The target, a nuclear transport factor 2 family protein, has the sequence: MSTERIAFFIALETCVWQALTLGDVKAYKALLAPEFLGVYPSGFASLAENLTPFEQAPGFAPSYVLSEARIMELAPDLVMLSYKAVFQRVADAQAKAMYVSSLWRRQEGGNWVNIFSQDSLANAGTNEK

The starting design, an 89-residue minibinder, has the sequence: SRSEAVISLLRQLLSIASERAGDETMAIVLDSAKDSLEVFATKGDDSILRQIVAVFGAVIEELSEESDEDDEDIQRLRTLFAELKEALQ

Backbone model:
């Protein structure tokens, strides 16, 4: 497993976090597939469902740190990235942690798009205070 | 200074890679790297620097897989990246 390959998929994922943080709708649309499926504690969301609140409330972005990245090479054009995200919204008193799996697919034009992402809440019993 | 040398190398890498990028996703990654470089140039945060370095390593490998074996831009990128890694030791 190449360190550079993991770094590439973390760079892609970071671009998604940056687009969400900055309210960059154009970048977000370019990084996600039309058939994107998000799986969140709040339920399932399509690309369109993720775009609506994002376009309407461009506020201060949460801080975030991505770490503990690993990938699974499922096919030459299909990679699952899994990592830990620690993030804090401006209004929140505490940072939150979650474990995320994102599925990236390389399209015929060579570009990679995110087709699936699932969040798993981290154990609240960590000593991160 | 060492920080100035590192920033200069990163800007050269960014310039060549941005001209060479062949798809929209690569261009987005490089725009993000550009923004991170400006933050590093302002704040000097080592964690940001390490992330930028890893991104360029990954970008070079991805471009190499899609390029002809005698691609001059890829060879320049590899040379500059080697100089960058040496400067960080």
């Amino acid at each position: 497993m190449s360190t550079e390959r993991i770094a590439f998929f973390i760079a892609l994922e970071t671009c998604v976090w940056q687009a969400l943080t900055l309210g960059d709708v154009k970048a977000y649309k370019a990084l996600l597939a039309p058939e994107f499926l998000g799986v969140y504690p709040s339920g399932f969301a399509s690309l369109a469902e993720n775009l609506t609140p994002f376009e309407q409330a461009p506020g201060f972005a949460p801080s975030y740190v991505l770490s503990e990245a690993r990938i699974m090479e499922l096919a030459p054009d299909l990679v699952m990235l899994s990592y830990k995200a620690v993030f804090q919204r401006v209004a929140d008193a505490q940072a939150k942690a979650m474990y995320v799996s994102s599925l990236w697919r390389r399209q015929e034009g060579g570009n990679w798009v995110n087709i699936f992402s699932q969040d798993s809440l981290a154990n609240a019993g960590t000593n991160e205070k | 200074s060492r920080s100035e040398a590192v920033i200069s190398l990163l800007r050269q890498l960014l310039s060549i890679a941005s001209e060479r990028a062949g798809d929209e996703t690569m261009a987005i990654v490089l725009d993000s790297a550009k923004d991170s470089l400006e933050v590093f140039a302002t704040k000097g945060d080592d964690s940001i620097l390490r992330q930028i370095v890893a991104v360029f390593g990954a970008v070079i490998e991805e471009l190499s897989e899609e390029s002809d074996e005698d691609d001059e831009d890829i060879q320049r990128l590899r040379t500059l990246f080697a100089e960058l890694k040496e400067a960080l030791q």

The target site combines nonpolar helix residues (Ala7, Phe8, Ala11, Leu12, Cys15, Ala30, Leu31), the charged Glu4 and Arg5, and a region of strand and loop bearing Arg106, Gly109, Gly110, Asn111 and Trp112. All structures and binding outcomes are computed, not measured. Each trial mutates the baseline, the best binder so far, beginning with a design that has no reliable pose on the target.

Trial 1 compares glutamate 62 to methionine with the baseline, and predicted binding is a tie. Replacing this helix 3 acid with a flexible nonpolar side chain leaves the pose uncertain, and the mutation is not kept.

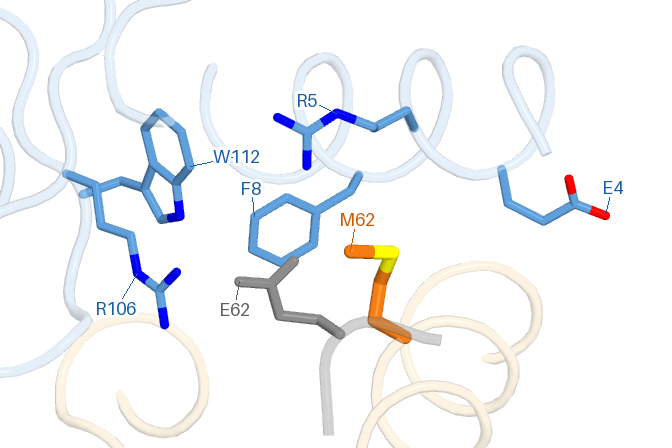
Glutamate 62 (gray) to methionine (orange), with target Arg5, Phe8 and Trp112 (blue). Throughout, dashed lines are the polar contacts of just the one model drawn; the text goes by what most predictions agree on, which may be fewer bonds.

Introduced together in trial 2, glutamate 62 to leucine and glutamate 66 to tyrosine are a predicted setback for binding. Both remove negative charge from helix 3, but there are no dependable contacts to explain the decline, and neither can be blamed alone.

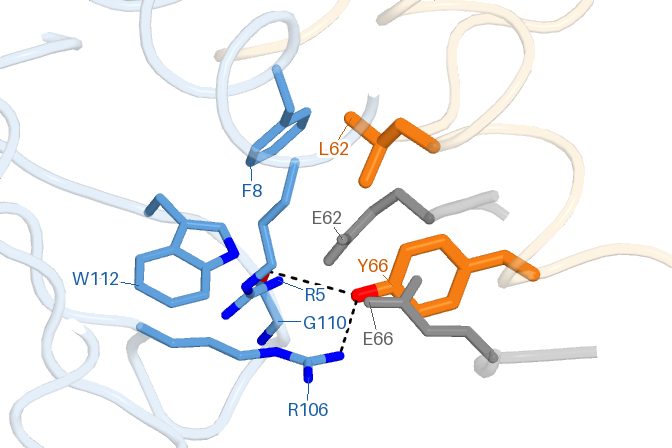
Glutamate 62 to leucine and glutamate 66 to tyrosine, with target Arg5, Phe8, Arg106 and Trp112.

In trial 3, the binder with alanine 54 to proline is predicted to underperform the baseline. Neither has a settled pose. Proline lacks the amide hydrogen needed for helical hydrogen bonding, so it may distort helix 3.

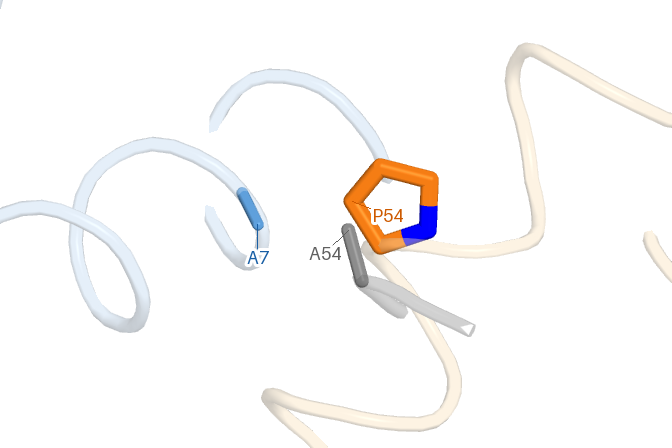
Alanine 54 to proline, with target Ala7.

The trial 4 variant, glutamine 51 to methionine, is modelled as a compromised binder. Helix 3 trades a polar amide for a nonpolar thioether, but the placement remains too uncertain to suggest a cause.

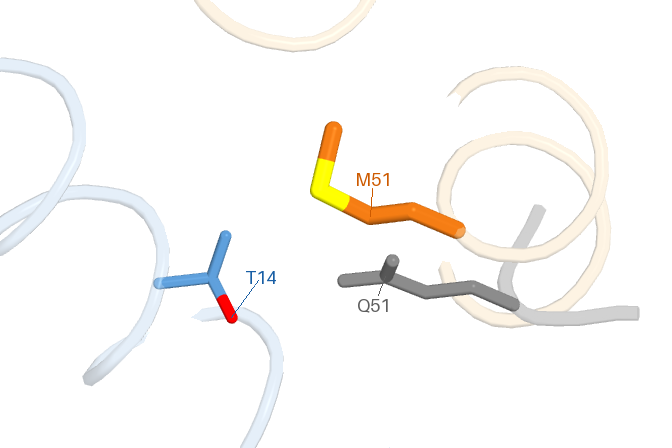
Glutamine 51 to methionine, with target Thr14.

Trial 5 sets glutamate 62 to proline against the baseline, and the predicted advantage goes to the baseline. The interface is still unresolved. Since methionine is tolerated here, backbone strain is a likelier cause than lost charge.

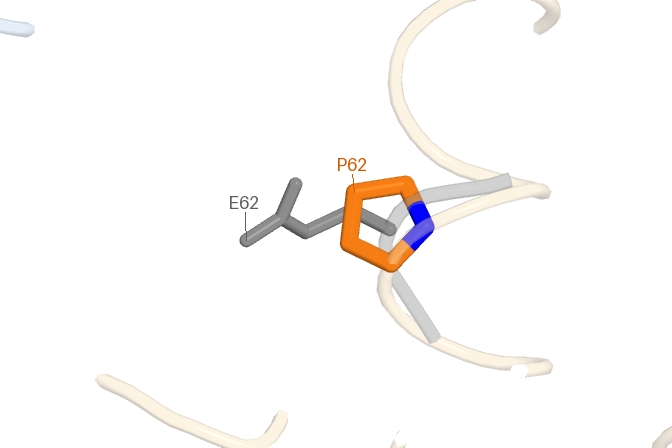
Glutamate 62 to proline, with the earlier binder laid onto the variant's pose.

Introduced in trial 6, aspartate 23 to asparagine is a predicted improvement for binding. A credible pose now emerges, with the binder's loop residue Asn23 resting against target Asn111. A neutral amide is probably easier to bury here than a carboxylate, and it can donate hydrogen bonds as well as accept them. This variant becomes the baseline.

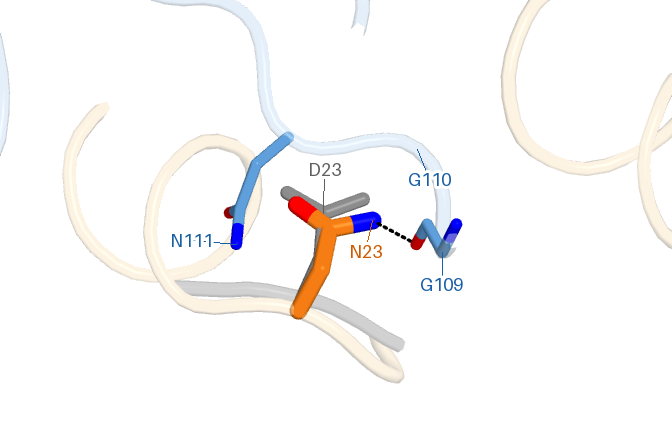
Aspartate 23 to asparagine, with target Gly109, Gly110 and Asn111.

In trial 7, the binder with alanine 58 to glycine and glutamate 65 to lysine is predicted to outbind the baseline by a wide margin. In helix 3, Ala58 lies against target Glu4 and Phe8, which Gly58 only grazes. Binder Glu65 skims target Arg106, whereas Lys65 sits near the like charges of target Arg5 and Arg106, normally an unfavorable arrangement.

Elsewhere, binder Val59 gains contact with target Phe8 and binder Glu62 with target Trp112, while binder Thr25 shifts its packing from target Asn111 and Trp112 to Leu31. Removing the methyl at position 58 may let helix 3 settle around target Phe8, although neither mutation is tested alone. Both are carried forward.

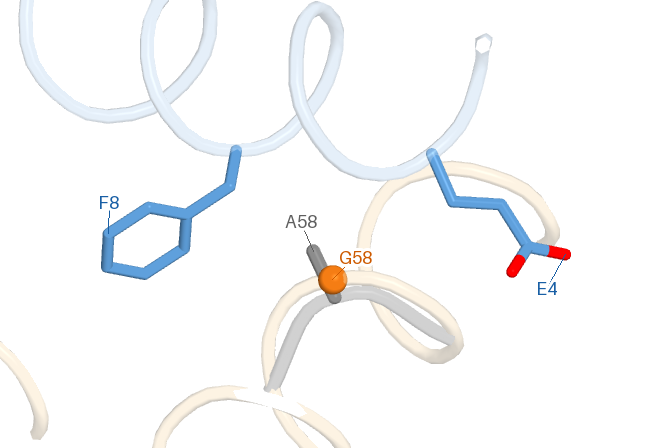
Alanine 58 to glycine, with target Glu4 and Phe8.

The trial 8 variant, valine 29 to proline with glutamate 62 to lysine, is modelled as a severely compromised binder. In the baseline, binder Val29 contacts target Leu12, while binder Glu62 forms a salt bridge with target Arg5, lies against Phe8 and Trp112, and hydrogen-bonds to the latter. The variant loses any reliable pose. Proline may disrupt helix 2 and lysine may repel target Arg5, but their effects cannot be separated.

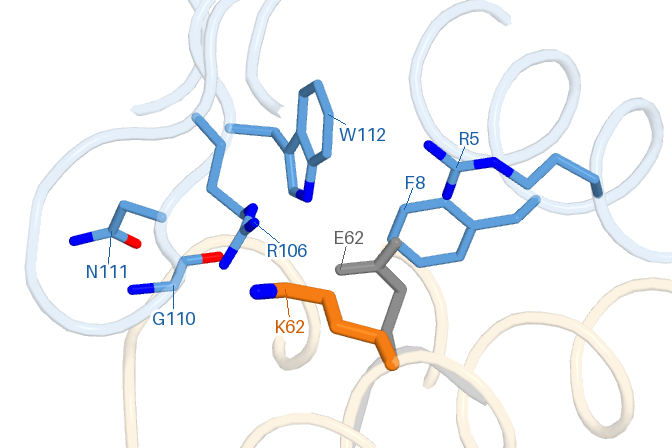
Glutamate 62 to lysine, laid onto the earlier design's pose, with target Arg5, Phe8 and Trp112.

Trial 9 compares glutamate 24 to proline with the baseline, and predicted binding is level. Binder Glu24 touches target Ala30 and makes a backbone hydrogen bond to target Asn111, whereas Pro24 only brushes Asn111. New packing of binder Thr25 and Glu66 against target Asn111 and Gly110, respectively, may compensate, and proline is often tolerated at the start of a helix. Glu24 stays in the binder.

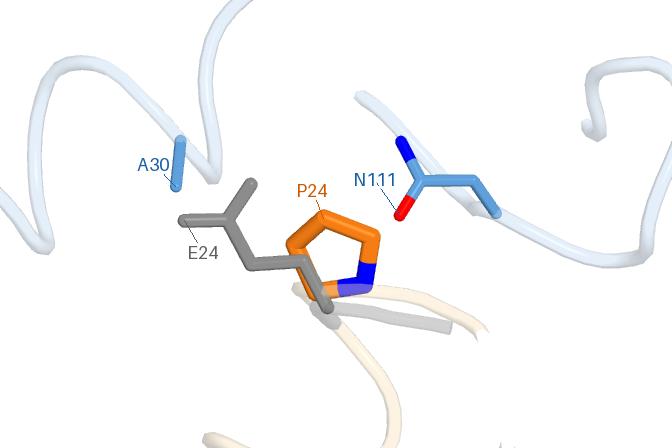
Glutamate 24 to proline, with target Ala30 and Asn111.

Introduced together in trial 10, alanine 54 to arginine and glutamate 62 to valine are a large predicted setback. Either residue at binder position 54 makes only marginal contact with target Glu4 and Ala7. Binder Val62 still meets target Phe8 but gives up the salt bridge to Arg5 and the interactions with Trp112. Binder Asn23 also loses its hydrogen bond to the target Gly109 backbone, and binder Phe81 leaves target Glu4. The lost polar contacts are a plausible cause, though arginine's bulk may matter too.

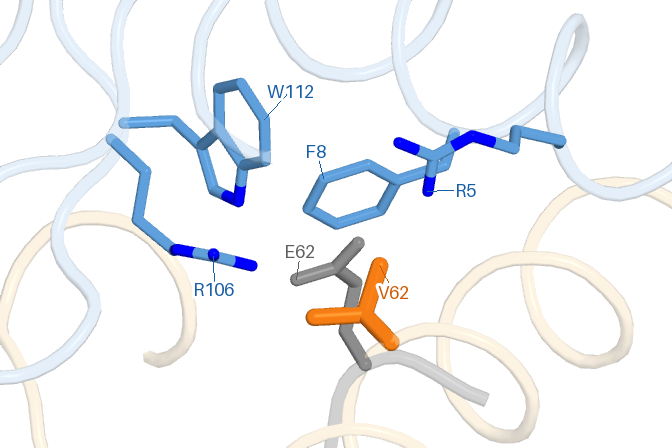
Glutamate 62 to valine, with target Arg5, Phe8 and Trp112.

In trial 11, the binder with glycine 58 to histidine is predicted to fall far short of the baseline. The ring presses against target Arg5 and Phe8, where glycine scarcely reaches the surface. Binder Met26 loses target Phe8, binder Asn23 loses its bond to target Gly109, and binder Thr25 moves from target Leu31 to Leu12, Asn111 and Trp112. The added bulk appears to displace the rest of the interface.

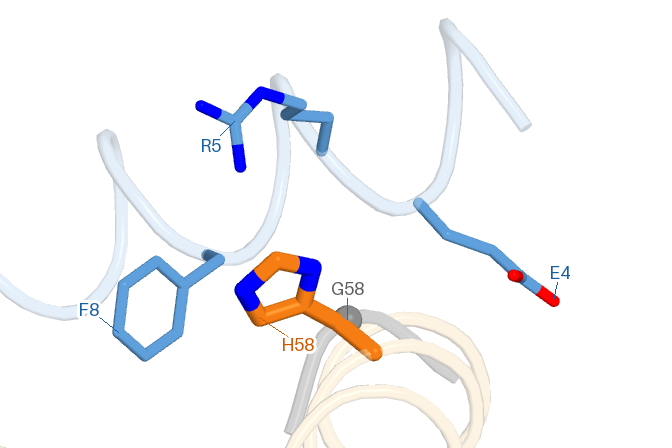
Glycine 58 to histidine, with target Glu4, Arg5 and Phe8.

The trial 12 variant, lysine 65 to tryptophan, is modelled as equivalent to the baseline. The positive charge near target Arg5 and Arg106 gives way to an indole against target Pro76 and Arg106, and binder Thr25 adds packing with target Asn111. These seemingly favorable changes bring no clear gain, for reasons the contacts do not reveal. The binder keeps Lys65.

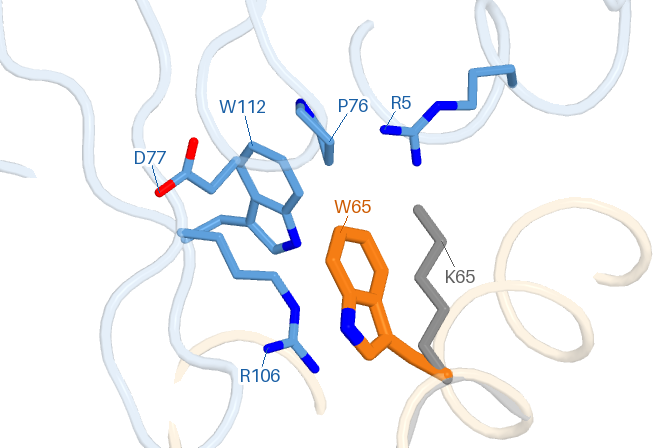
Lysine 65 to tryptophan, with target Arg5, Pro76 and Arg106.

Trial 13 sets alanine 54 to valine against the baseline, and the baseline holds a large predicted advantage. Valine turns a glancing contact with target Glu4 and Ala7 into packing against both and against Thr3. Binder Thr25 gains contact with target Trp112, but binder Phe81 loses target Glu4. The branched side chain may crowd the interface or suit the helix less well. Every variant replacing Ala54 fares worse, suggesting a preference for a small, helix-forming residue.

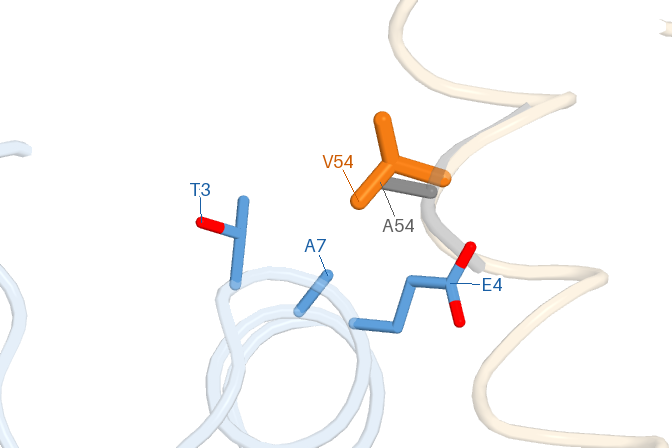
Alanine 54 to valine, with target Thr3, Glu4 and Ala7.

Introduced in trial 14, threonine 25 to serine is a predicted improvement for binding. This helix 2 residue preserves its hydrogen bonds to target Asn111 and the Trp112 backbone, while its packing moves from target Leu31 to Trp112. Binder Asn23 gains a hydrogen bond to the target Gly110 backbone, binder Val29 reaches target Ala11, and binder Glu66 meets target Gly110. Dropping the methyl while keeping the hydroxyl probably permits a closer fit. This variant becomes the baseline.

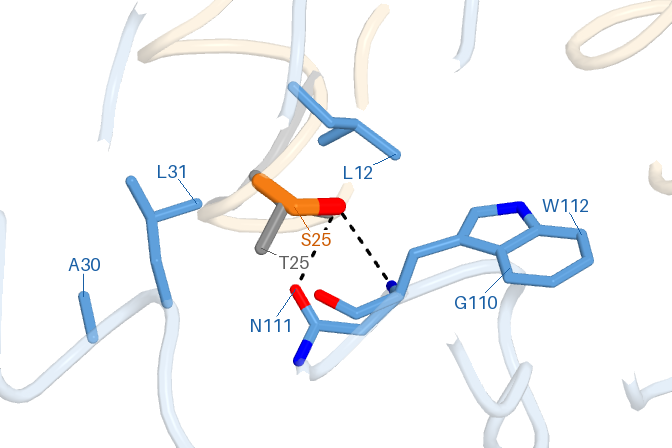
Threonine 25 to serine, with target Leu31, Asn111 and Trp112.

In trial 15, the binder with glutamate 66 to threonine is predicted to match the baseline. Binder Glu66 forms a salt bridge with target Arg106 and lies along Gly109 and Gly110, whereas the shorter threonine makes no lasting contact. Those interactions therefore seem dispensable, though the mutation is not kept.

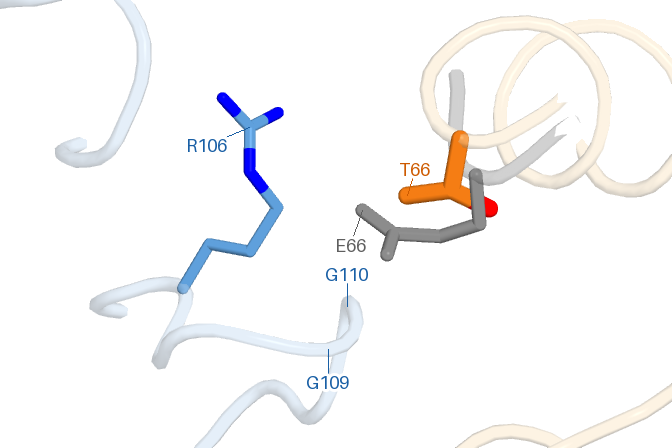
Glutamate 66 to threonine, with target Arg106, Gly109 and Gly110.

The trial 16 variant, lysine 85 to arginine, is expected to bind about as well as the baseline. Either cation reaches from helix 4 to form a salt bridge with target Glu4, which likely explains the tie. The baseline is unchanged.

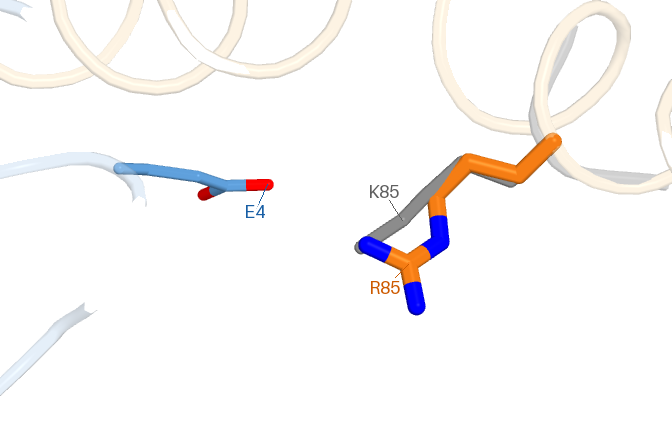
Lysine 85 to arginine, with target Glu4.

Trial 17 compares phenylalanine 81 to lysine with the baseline, and neither has a predicted advantage. In helix 4, Phe81 rests against target Glu4. Lys81 instead forms a salt bridge with that acid while binder Lys85 loses its own, so one pairing apparently replaces another. The binder keeps Phe81.

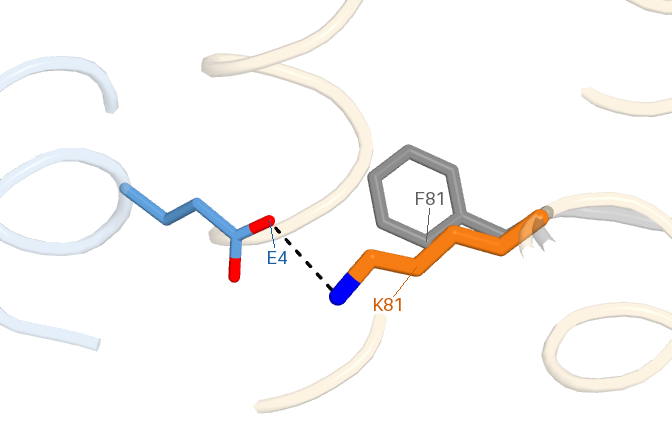
Phenylalanine 81 to lysine, with target Glu4.

Introduced in trial 18, lysine 85 to glycine is a neutral change for predicted binding. The salt bridge with target Glu4 disappears and glycine makes no persistent contact, suggesting that this pairing contributes little. The mutation is not kept.

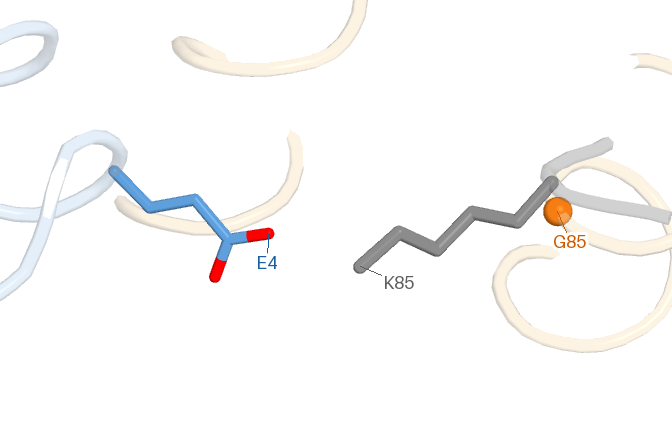
Lysine 85 to glycine, with target Glu4.

The best design overall is the trial 14 variant, which carries aspartate 23 to asparagine, threonine 25 to serine, alanine 58 to glycine and glutamate 65 to lysine. It has a confidently modelled interface and is predicted to bind far better than the starting design.

Its sequence is: SRSEAVISLLRQLLSIASERAGNESMAIVLDSAKDSLEVFATKGDDSILRQIVAVFGGVIEELSKESDEDDEDIQRLRTLFAELKEALQ

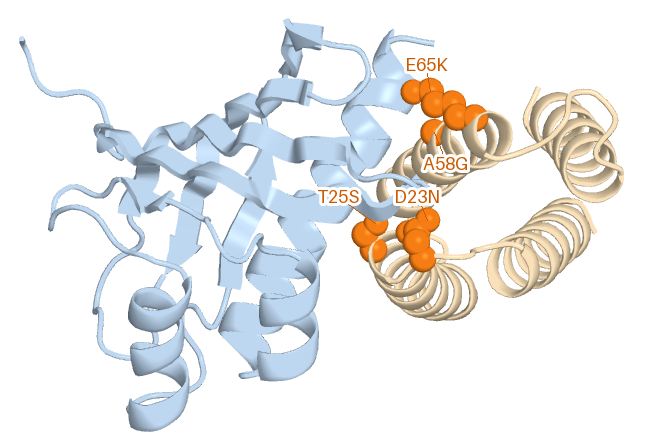
The final complex, with the target in pale blue, the binder in pale orange and side chains that differ from the start as orange spheres.

Against this target, the predictions favor compact, neutral hydrogen-bonding residues facing target Gly109 to Trp112: asparagine at binder position 23 and serine at 25, each supported by a single mutation. They also favor very small residues facing the target helix that bears Glu4 and Phe8, namely alanine at binder position 54 and glycine at 58. Binder Met26, Ile28, Val29, Val55 and Val59 cover the nonpolar patch, although none is tested alone. Glutamate at binder position 62 appears well suited to target Arg5 and Trp112, but once a pose is established it is replaced only in paired mutations.

Binder positions 24, 65, 66, 81 and 85 tolerate the substitutions tried on the docked design, and the salt bridges to target Glu4 and Arg106 each seem optional. The predictions disfavor added bulk at positions 54 and 58, even when it creates contacts, as well as proline within the body of a helix and, less certainly, loss of the acid at position 62.